# Editing a nanobody against a DUF4382 domain

The site studied here, on a DUF4382 domain-containing protein from a Gemmatimonadota bacterium, mixes hydrophobic side chains with small polar ones and an aspartate, spread over strands and loops. A binder must cover the nonpolar surface without leaving buried polar groups unpaired. All structures were modelled, and any gain, loss or preservation of binding was assessed by computation rather than measurement.

Target sequence: MTVGLAALVAAACPYDRLLTSNGGLAISGGGGGSGPDALFFLVQPNDATAGNIITPAIQVEVLDSLRRPDTAYVNAITMSFAVNNVGARLSGTLSVVPVNGIASFGDLVVDKSASGFILRADGPGALTKTSTPFTIFAP

Starting nanobody (VHH): QVQLQESGGGLVQAGGSLRLSCKASGITVSKYSMTWYRQAPGKERELVALINDNGNTYTVDSVKGRFTISRDNVQNTVYLEMNNLKPEDTAVYYCNALGPRRARRYWGQGTQVTVSS

The predicted pose of the binder on its target:
């Protein structure tokens, strides 16, 4: 079963989830790609105020080597800073085990204001992924 | 009225170099986090490089060592120096400004970079 899905362009966000590889091989062969899983920010970190929870929850999807949600992935996905100009602290639940291939981070807080923060998501057996940049405002 | 105007794109052979410019008006680039993104056909727009208000820079792994972001505060302009270009660098490149106040994001209209083999 190899068909590009119309859904790949329907959500305002043409992510690499469905079309990042030219001539992508949409294979129904089940789990077994030999390469590492990929991570994908389904919901990017939004701007927030220092000391307040970042909302909506940041969501990181785990994709297998066939670019399908990896619902068999059982390890926690860990969030940290990739860029942190001001030595801010990231707090909340920093390691989340995905449910149906999606790790949701609903309580993250940054304690200092700056623009241009970037988060990094990583997990065992998956390539790391960085977020788009975001701003934390002074209270 | 904030405007970001990209220039410097074009057609270049693999291994070549280009310098993109993003001239800003209505904002002061040194007070913003300035970012280059790119979007290749059929792909999501992706971060390429960022320069923060304090001058610190970040470059994604796929272009690290080949691309350099910089700014000129007198000209109010951000640059992307692109060296050793590869066909996979072919994309529309966008400048973006992200501010610490007003929660505002500003985008340019983009400039096409095409790298031929």
């Amino acid at each position: 079963m190899t068909v590009g899905l119309a859904a790949l362009v329907a959500a305002a966000c043409p992510y690499d989830r469905l079309l990042t590889s030219n001539g992508g091989l949409a294979i129904s062969g089940g789990g077994g790609g030999s390469g590492p899983d990929a991570l994908f920010f389904l919901v990017q970190p939004n701007d927030a105020t220092a000391g307040n929870i970042i909302t909506p929850a940041i969501q990181v999807e785990v994709l297998d080597s066939l670019r399908r949600p990896d619902t068999a992935y059982v390890n926690a996905i860990t969030m940290s800073f990739a860029v942190n100009n001001v030595g801010a602290r990231l707090s909340g639940t920093l390691s989340v085990v995905p449910v149906n291939g999606i790790a949701s981070f609903g309580d993250l807080v940054v304690d200092k204001s700056a623009s241009g923060f970037i988060l990094r998501a990583d997990g065992p057996g998956a390539l790391t992924k960085t977020s788009t940049p975001f701003t934390i405002f002074a209270p | 009225q904030v405007q970001l105007q990209e220039s410097g794109g074009g057609l270049v052979q693999a291994g070549g170099s280009l310098r993109l410019s993003c001239k800003a008006s209505g904002i002061t680039v040194s007070k913003y986090s300035m970012t280059w993104y790119r979007q290749a056909p059929g792909k999501e727009r992706e971060l390429v490089a960022l320069i923060n208000d304090n001058g610190n820079t970040y470059t994604v792994d796929s272009v690290k060592g080949r691309f350099t972001i910089s700014r000129d505060n007198v000209q109010n302009t951000v640059y992307l120096e692109m060296n050793n270009l590869k066909p996979e660098d072919t994309a529309v490149y966008y400048c973006n400004a992200l501010g610490p106040r007003r929660a505002r994001r500003y985008w340019g209209q983009g400039t096409q970079v095409t790298v031929s083999s």

Numbering is sequential along each chain and follows no antibody scheme. Each mutant was made from the running best and compared with it. Edits always refer to binder residues.

## The CDR loops around target Ser115 and Phe137

The mutant Ser33Leu + Asn56Ser + Gly99Gln + Arg105His was classified as sharply reducing predicted affinity. Originally, Ser33 in CDR1 hydrogen-bonded to target Ser115 and Gly116, and Asn56 in CDR2 grazed target Asn85. In CDR3, the Gly99 backbone bonded to target Thr135 and Arg105 formed a salt bridge with target Asp47. The mutant could not be placed reliably, and no single edit could be blamed.

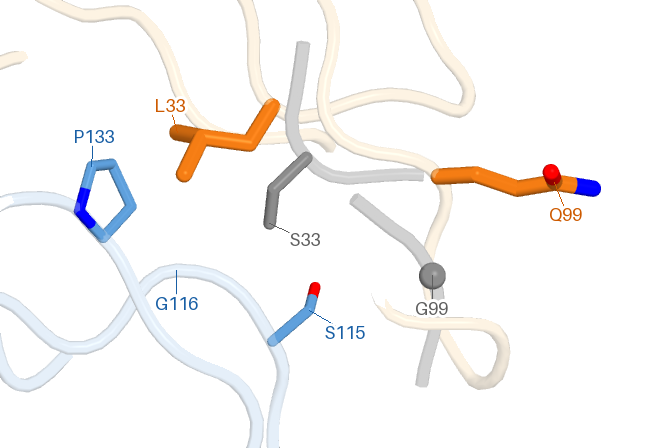
Ser33Leu and Gly99Gln near target Ser115, Gly116 and Pro133, with old side chains gray, new ones orange and target residues blue. Only one of the repeated predictions is pictured each time, with dashes for its possible hydrogen bonds; some don't hold up in repeat predictions, and the text doesn't count them.

The computed verdict on Arg102Pro was reduced binding. This CDR3 arginine had only brushed target Phe137, and proline made no lasting contact. Binder Asn56 now rested against target Asn85, but the bond from Gly99 to target Thr135 disappeared, perhaps because proline constrained the loop in this background.

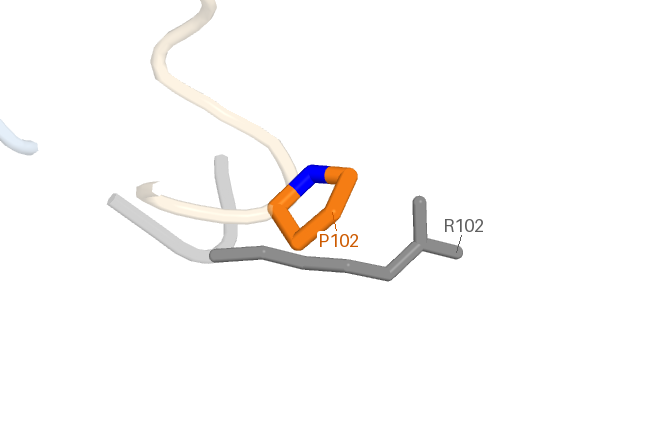
Arg102Pro, with the old binder laid onto the new pose and no target residue close enough to draw.

Ser33Ala was expected to make binding neither appreciably stronger nor weaker. Alanine gave up the hydrogen bonds to target Ser115 and Gly116 but still lay against Ser115, suggesting that the hydroxyl contributed little. The starting design remained the running best.

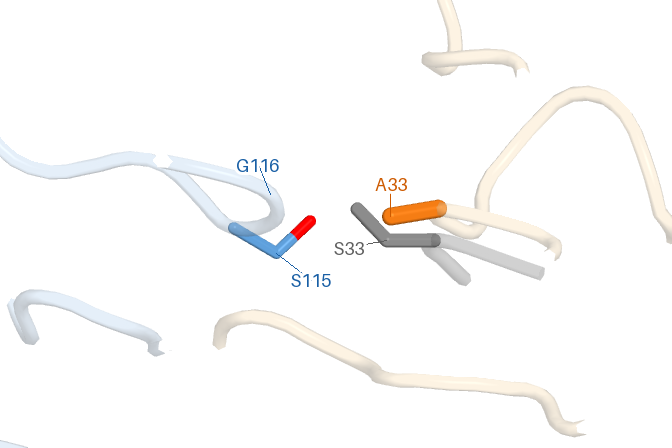
Ser33Ala beside target Ser115 and Gly116.

Pro100Leu was predicted to strengthen binding and became the running best. The CDR3 proline had skimmed target Ser115, Thr135 and Phe137, whereas leucine packed against Ala114 and Ser115. The pose shifted, bringing binder Leu50 onto target Gly116. The longer aliphatic side chain probably covered surface that proline could not reach.

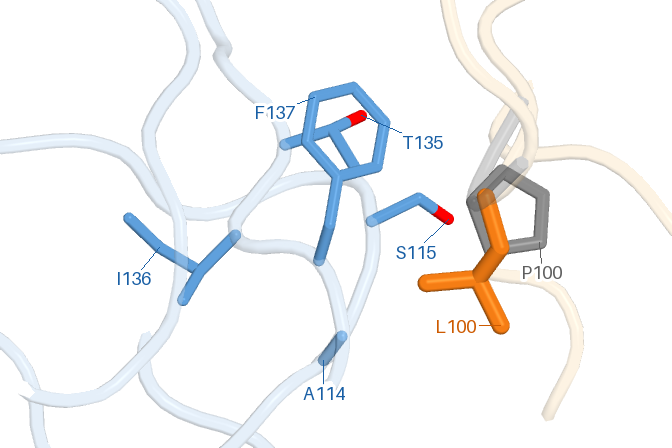
Pro100Leu among target Ala114, Ser115, Thr135 and Phe137.

## CDR2 position 58 and CDR3 position 104

With Tyr58His, modelled engagement with the target faded sharply. Tyrosine in CDR2 had covered target Val83 and Ile118. Histidine kept only Val83, and binder Leu50 left target Gly116. A smaller, more polar ring was probably a poor match for these aliphatic side chains.

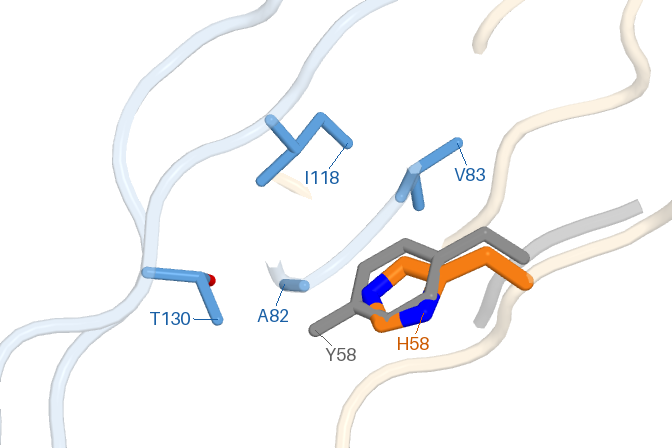
Tyr58His near target Ala82, Val83, Ile118 and Thr130.

The Arg104Ser mutant was computed to bind better, and the edit was carried forward alongside Pro100Leu. Neither residue at this CDR3 position touched the target consistently, so the contacts did not explain the gain.

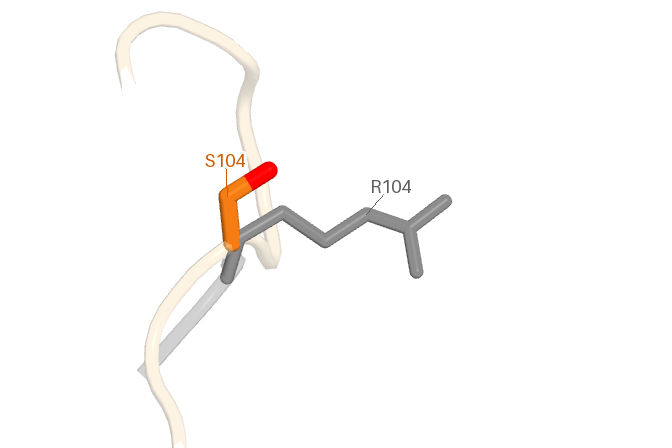
Arg104Ser, with no target residue close enough to draw.

Tyr58His, repeated on this background, was classified as reducing predicted affinity. Here tyrosine packed against target Ala82, Val83 and Ile118 and hydrogen-bonded to Thr130. Histidine retained Val83 and Ile118 alone, and binder Asn52 lost its bond to target Asn85. The smaller ring again covered less of the patch.

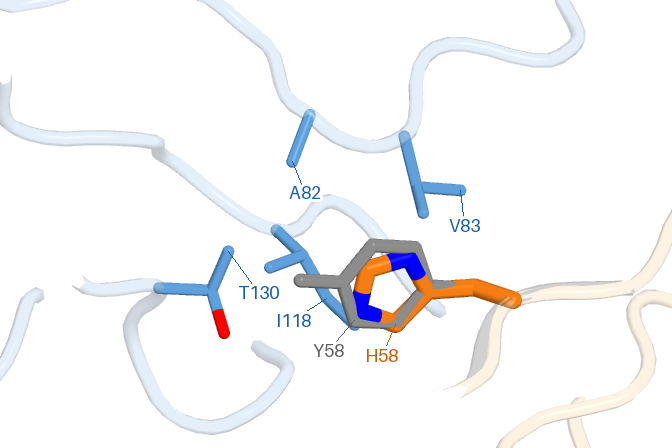
Tyr58His near target Ala82, Val83, Ile118 and Thr130, with the old binder laid onto the new pose.

## Around target Asp47, Ala114 and Pro133

The computed verdict on Ser33Asp + Asn52Gly + Leu98Phe + Arg102Lys was greatly reduced binding. In the running best, Ser33 bonded to target Ser115 and Gly116, and Asn52 to target Asn85. Leu98 met target Pro133 and bonded through its backbone to Ser115, while Arg102 lay on target Phe137. No dependable pose emerged. Buried charge or added bulk may have contributed, but the edits were not separated.

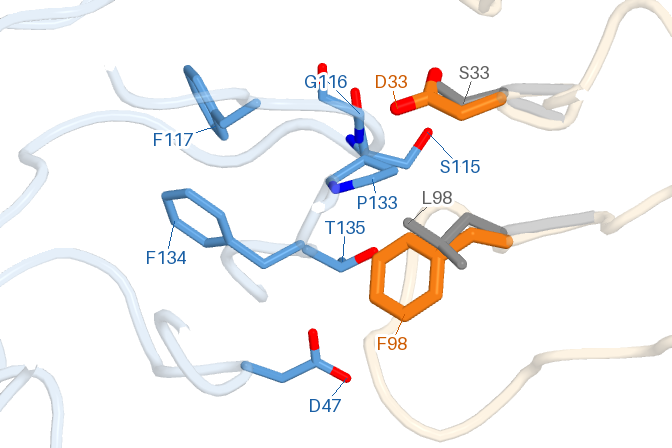
Leu98Phe and Ser33Asp near target Ser115, Gly116, Pro133 and Phe134, with the mutant laid onto the earlier pose.

Arg105Asn was expected to make binding much weaker. The salt bridge to target Asp47 gave way to a hydrogen bond with the target Arg67 backbone. The pose moved, and contacts from framework Tyr37 to target Pro133 and from binder Asn52 to target Asn85 were lost. The charge pair apparently helped hold the nanobody in register.

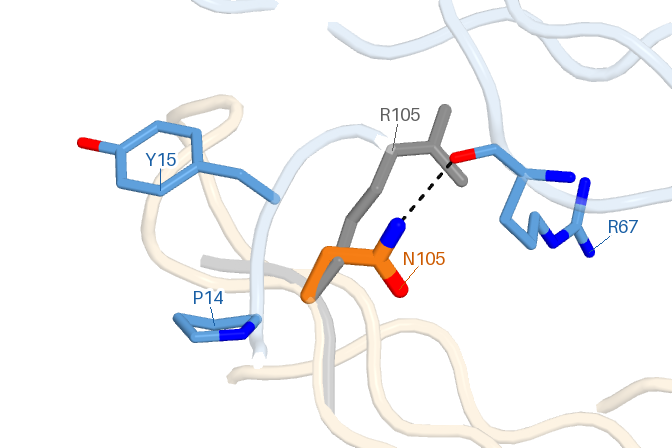
Arg105Asn near target Pro14, Tyr15 and Arg67, with the old binder laid onto the new pose.

Leu100Phe was predicted to weaken binding substantially. Where leucine had met target Ala114 and Ser115, the ring met Ser113 and Ala114, and binder Leu50 lost target Gly116. Since leucine had also outperformed proline, this spot seemed to reward a particular size and shape beyond hydrophobicity alone.

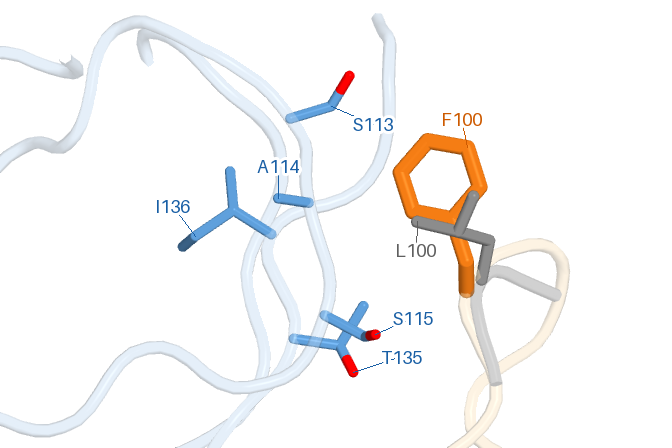
Leu100Phe near target Ser113, Ala114 and Ser115, with the old binder laid onto the new pose.

## The target Val83 patch and the CDR3 tip

With Thr35Ser + Asn52Leu + Tyr58Phe + Arg102Pro, modelled engagement intensified, and this mutant became the running best. Leu52 in CDR2 traded a hydrogen bond to target Asn85 for packing across Val83, Asn85 and Gly116. Phe58 covered target Val83, Ile118 and Thr130, giving up the Ala82 contact and the hydroxyl's bond to Thr130. Position 35 in CDR1 still only grazed target Pro133, which binder Leu50 no longer covered.

Pro102 lay against target Phe137, as arginine had. Because Arg102Pro alone had scored worse earlier, its effect may have depended on context, or the other edits may have outweighed it. Broader nonpolar coverage by CDR2 was a plausible source of the gain, but no edit was isolated.

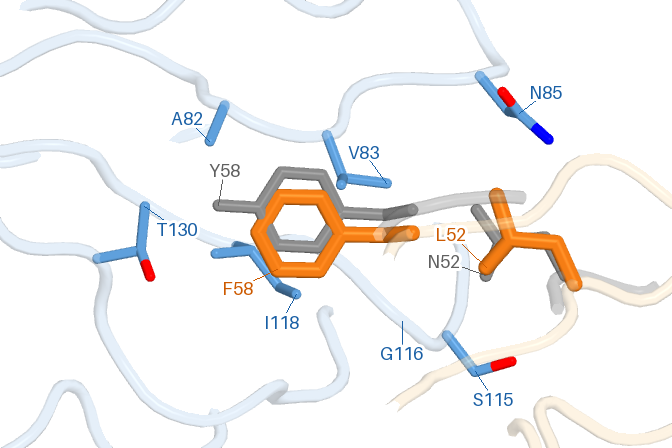
Tyr58Phe and Asn52Leu against target Val83, Asn85, Gly116, Ile118 and Thr130.

The Pro102Thr mutant was computed to bind far worse. Threonine did not keep the contact with target Phe137, and the pose shifted. Binder Leu52, Asn56 and Leu98 gained contacts with target Ala114, Asn85 and Phe137, respectively, but Ser33 lost its packing and backbone bond at target Ser115, and Leu50 left target Gly116. In this background, proline may have held the loop against the aromatic ring.

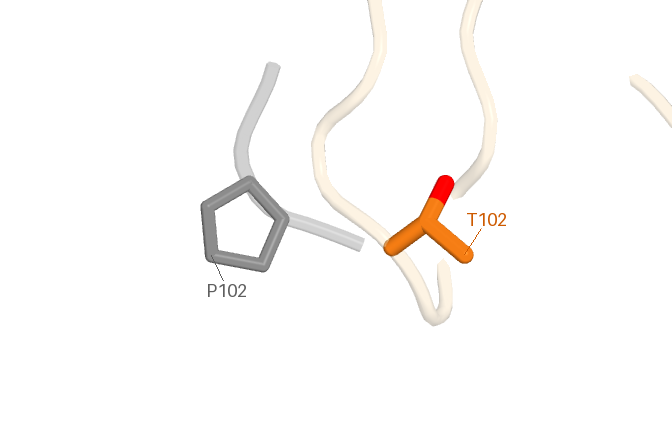
Pro102Thr, with the old binder laid onto the new pose and no target residue close enough to draw.

## The CDR3 flanks and CDR2

Arg105Asp was classified as strongly reducing predicted affinity. It replaced the salt-bridge partner of target Asp47 with a like charge, and no reliable pose was found. Repulsion was plausible, although the asparagine result suggested that losing the arginine was already costly.

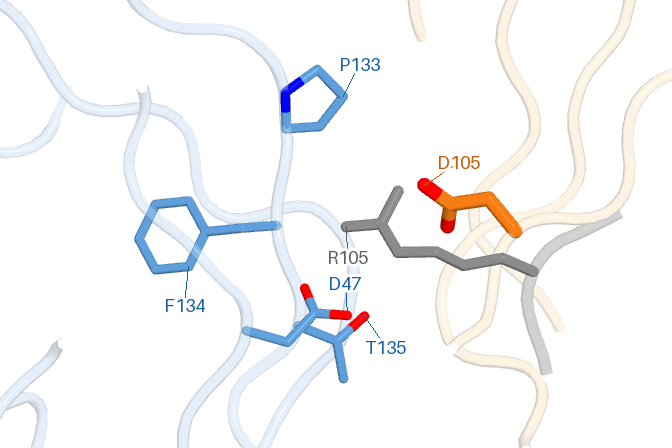
Arg105Asp near target Asp47, Pro133, Phe134 and Thr135, with the mutant laid onto the earlier pose.

The computed verdict on Leu98Asn was reduced binding. Leucine in CDR3 had packed against target Pro133 and Phe134, whereas asparagine merely brushed Ser115 and Thr135. Binder Leu52 also lost target Val83. A polar amide of similar size apparently could not replace the hydrocarbon against these rings.

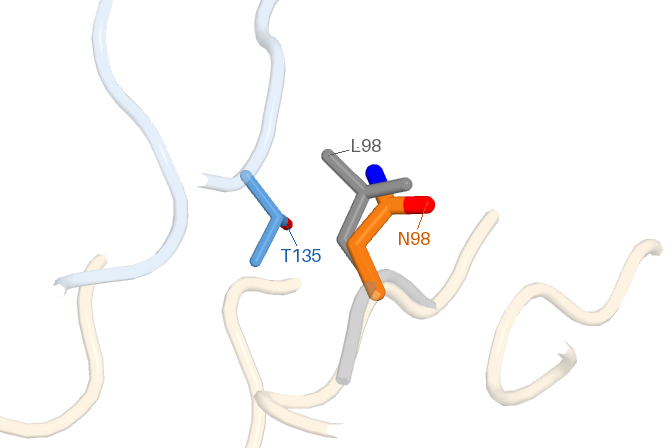
Leu98Asn near target Thr135, with the old binder laid onto the new pose.

Asn54Thr + Leu98Val + Gly99Pro + Leu100Val was expected to make binding much weaker. The edits altered the CDR2 residue bonded to target Asn85, shortened both CDR3 leucines, and changed the glycine bonded to target Thr135. No convincing pose resulted. Valine has less reach than leucine and proline lacks a backbone NH, but their individual effects remained unknown.

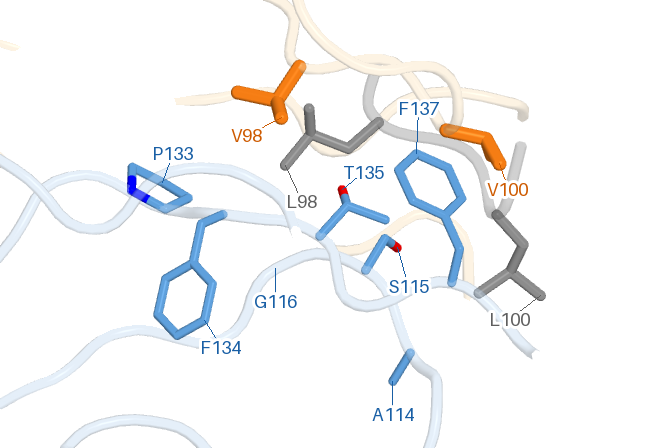
Leu100Val and Leu98Val near target Ala114, Ser115, Pro133 and Phe134.

Leu52Pro + Phe58Gln + Arg101Thr + Pro102Ala was predicted to weaken binding greatly. Pro52 retained only target Asn85, and Gln58 only target Val83. Binder Leu50 lost target Gly116, although Asn54 gained a backbone bond to target Asn85. Position 101 still grazed target Phe137, and Ala102 still packed against it. The contacts pointed toward lost CDR2 coverage without establishing it as the cause.

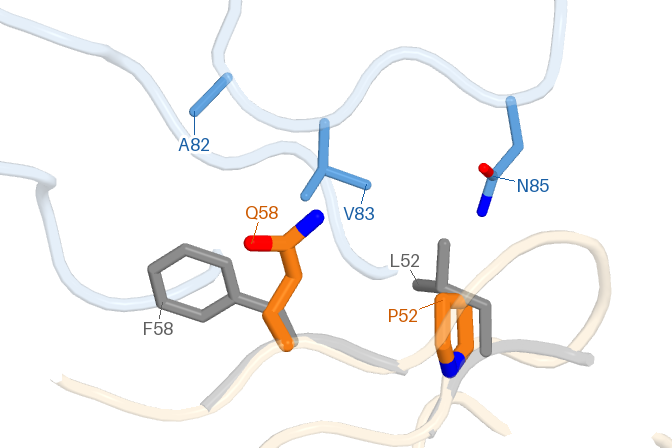
Phe58Gln and Leu52Pro near target Ala82, Val83 and Asn85, with the old binder laid onto the new pose.

## The resulting design and its interface

The best design overall carried Thr35Ser + Asn52Leu + Tyr58Phe + Pro100Leu + Arg102Pro + Arg104Ser. It was predicted to bind far better than the start, with a confidently modelled interface.

Final sequence: QVQLQESGGGLVQAGGSLRLSCKASGITVSKYSMSWYRQAPGKERELVALILDNGNTFTVDSVKGRFTISRDNVQNTVYLEMNNLKPEDTAVYYCNALGLRPASRYWGQGTQVTVSS

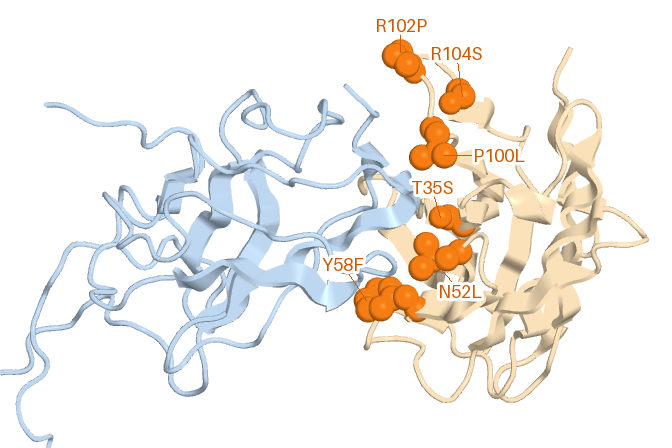
The final complex, with the target pale blue, the binder pale orange and side chains that differ from the start as orange spheres.

The predictions favored broad nonpolar coverage supported by a charge pair. In CDR3, they favored Arg105 opposite target Asp47, Leu98 on target Pro133 and Phe134, and Leu100 on target Ala114 and Ser115. In CDR2, they favored tyrosine or phenylalanine at 58 over target Val83 and Ile118. Leu52 beside it was supported only as part of a combination. Pro102 against target Phe137 was preferred to threonine in the final background, and serine to arginine at 104 for reasons that remained unclear.

The modelled interface also kept framework Tyr37 and Leu47 on target Pro133, Leu50 on target Gly116 and Ile118, the Gly99 backbone bonded to target Thr135, and Asn54 and Asn56 bonded to target Asn85. At 33, either small residue, serine or alanine, appeared to serve. The predictions argued against a neutral or acidic replacement at 105, polar substitutes such as histidine at 58 or asparagine at 98, and a bulky aromatic ring at 100.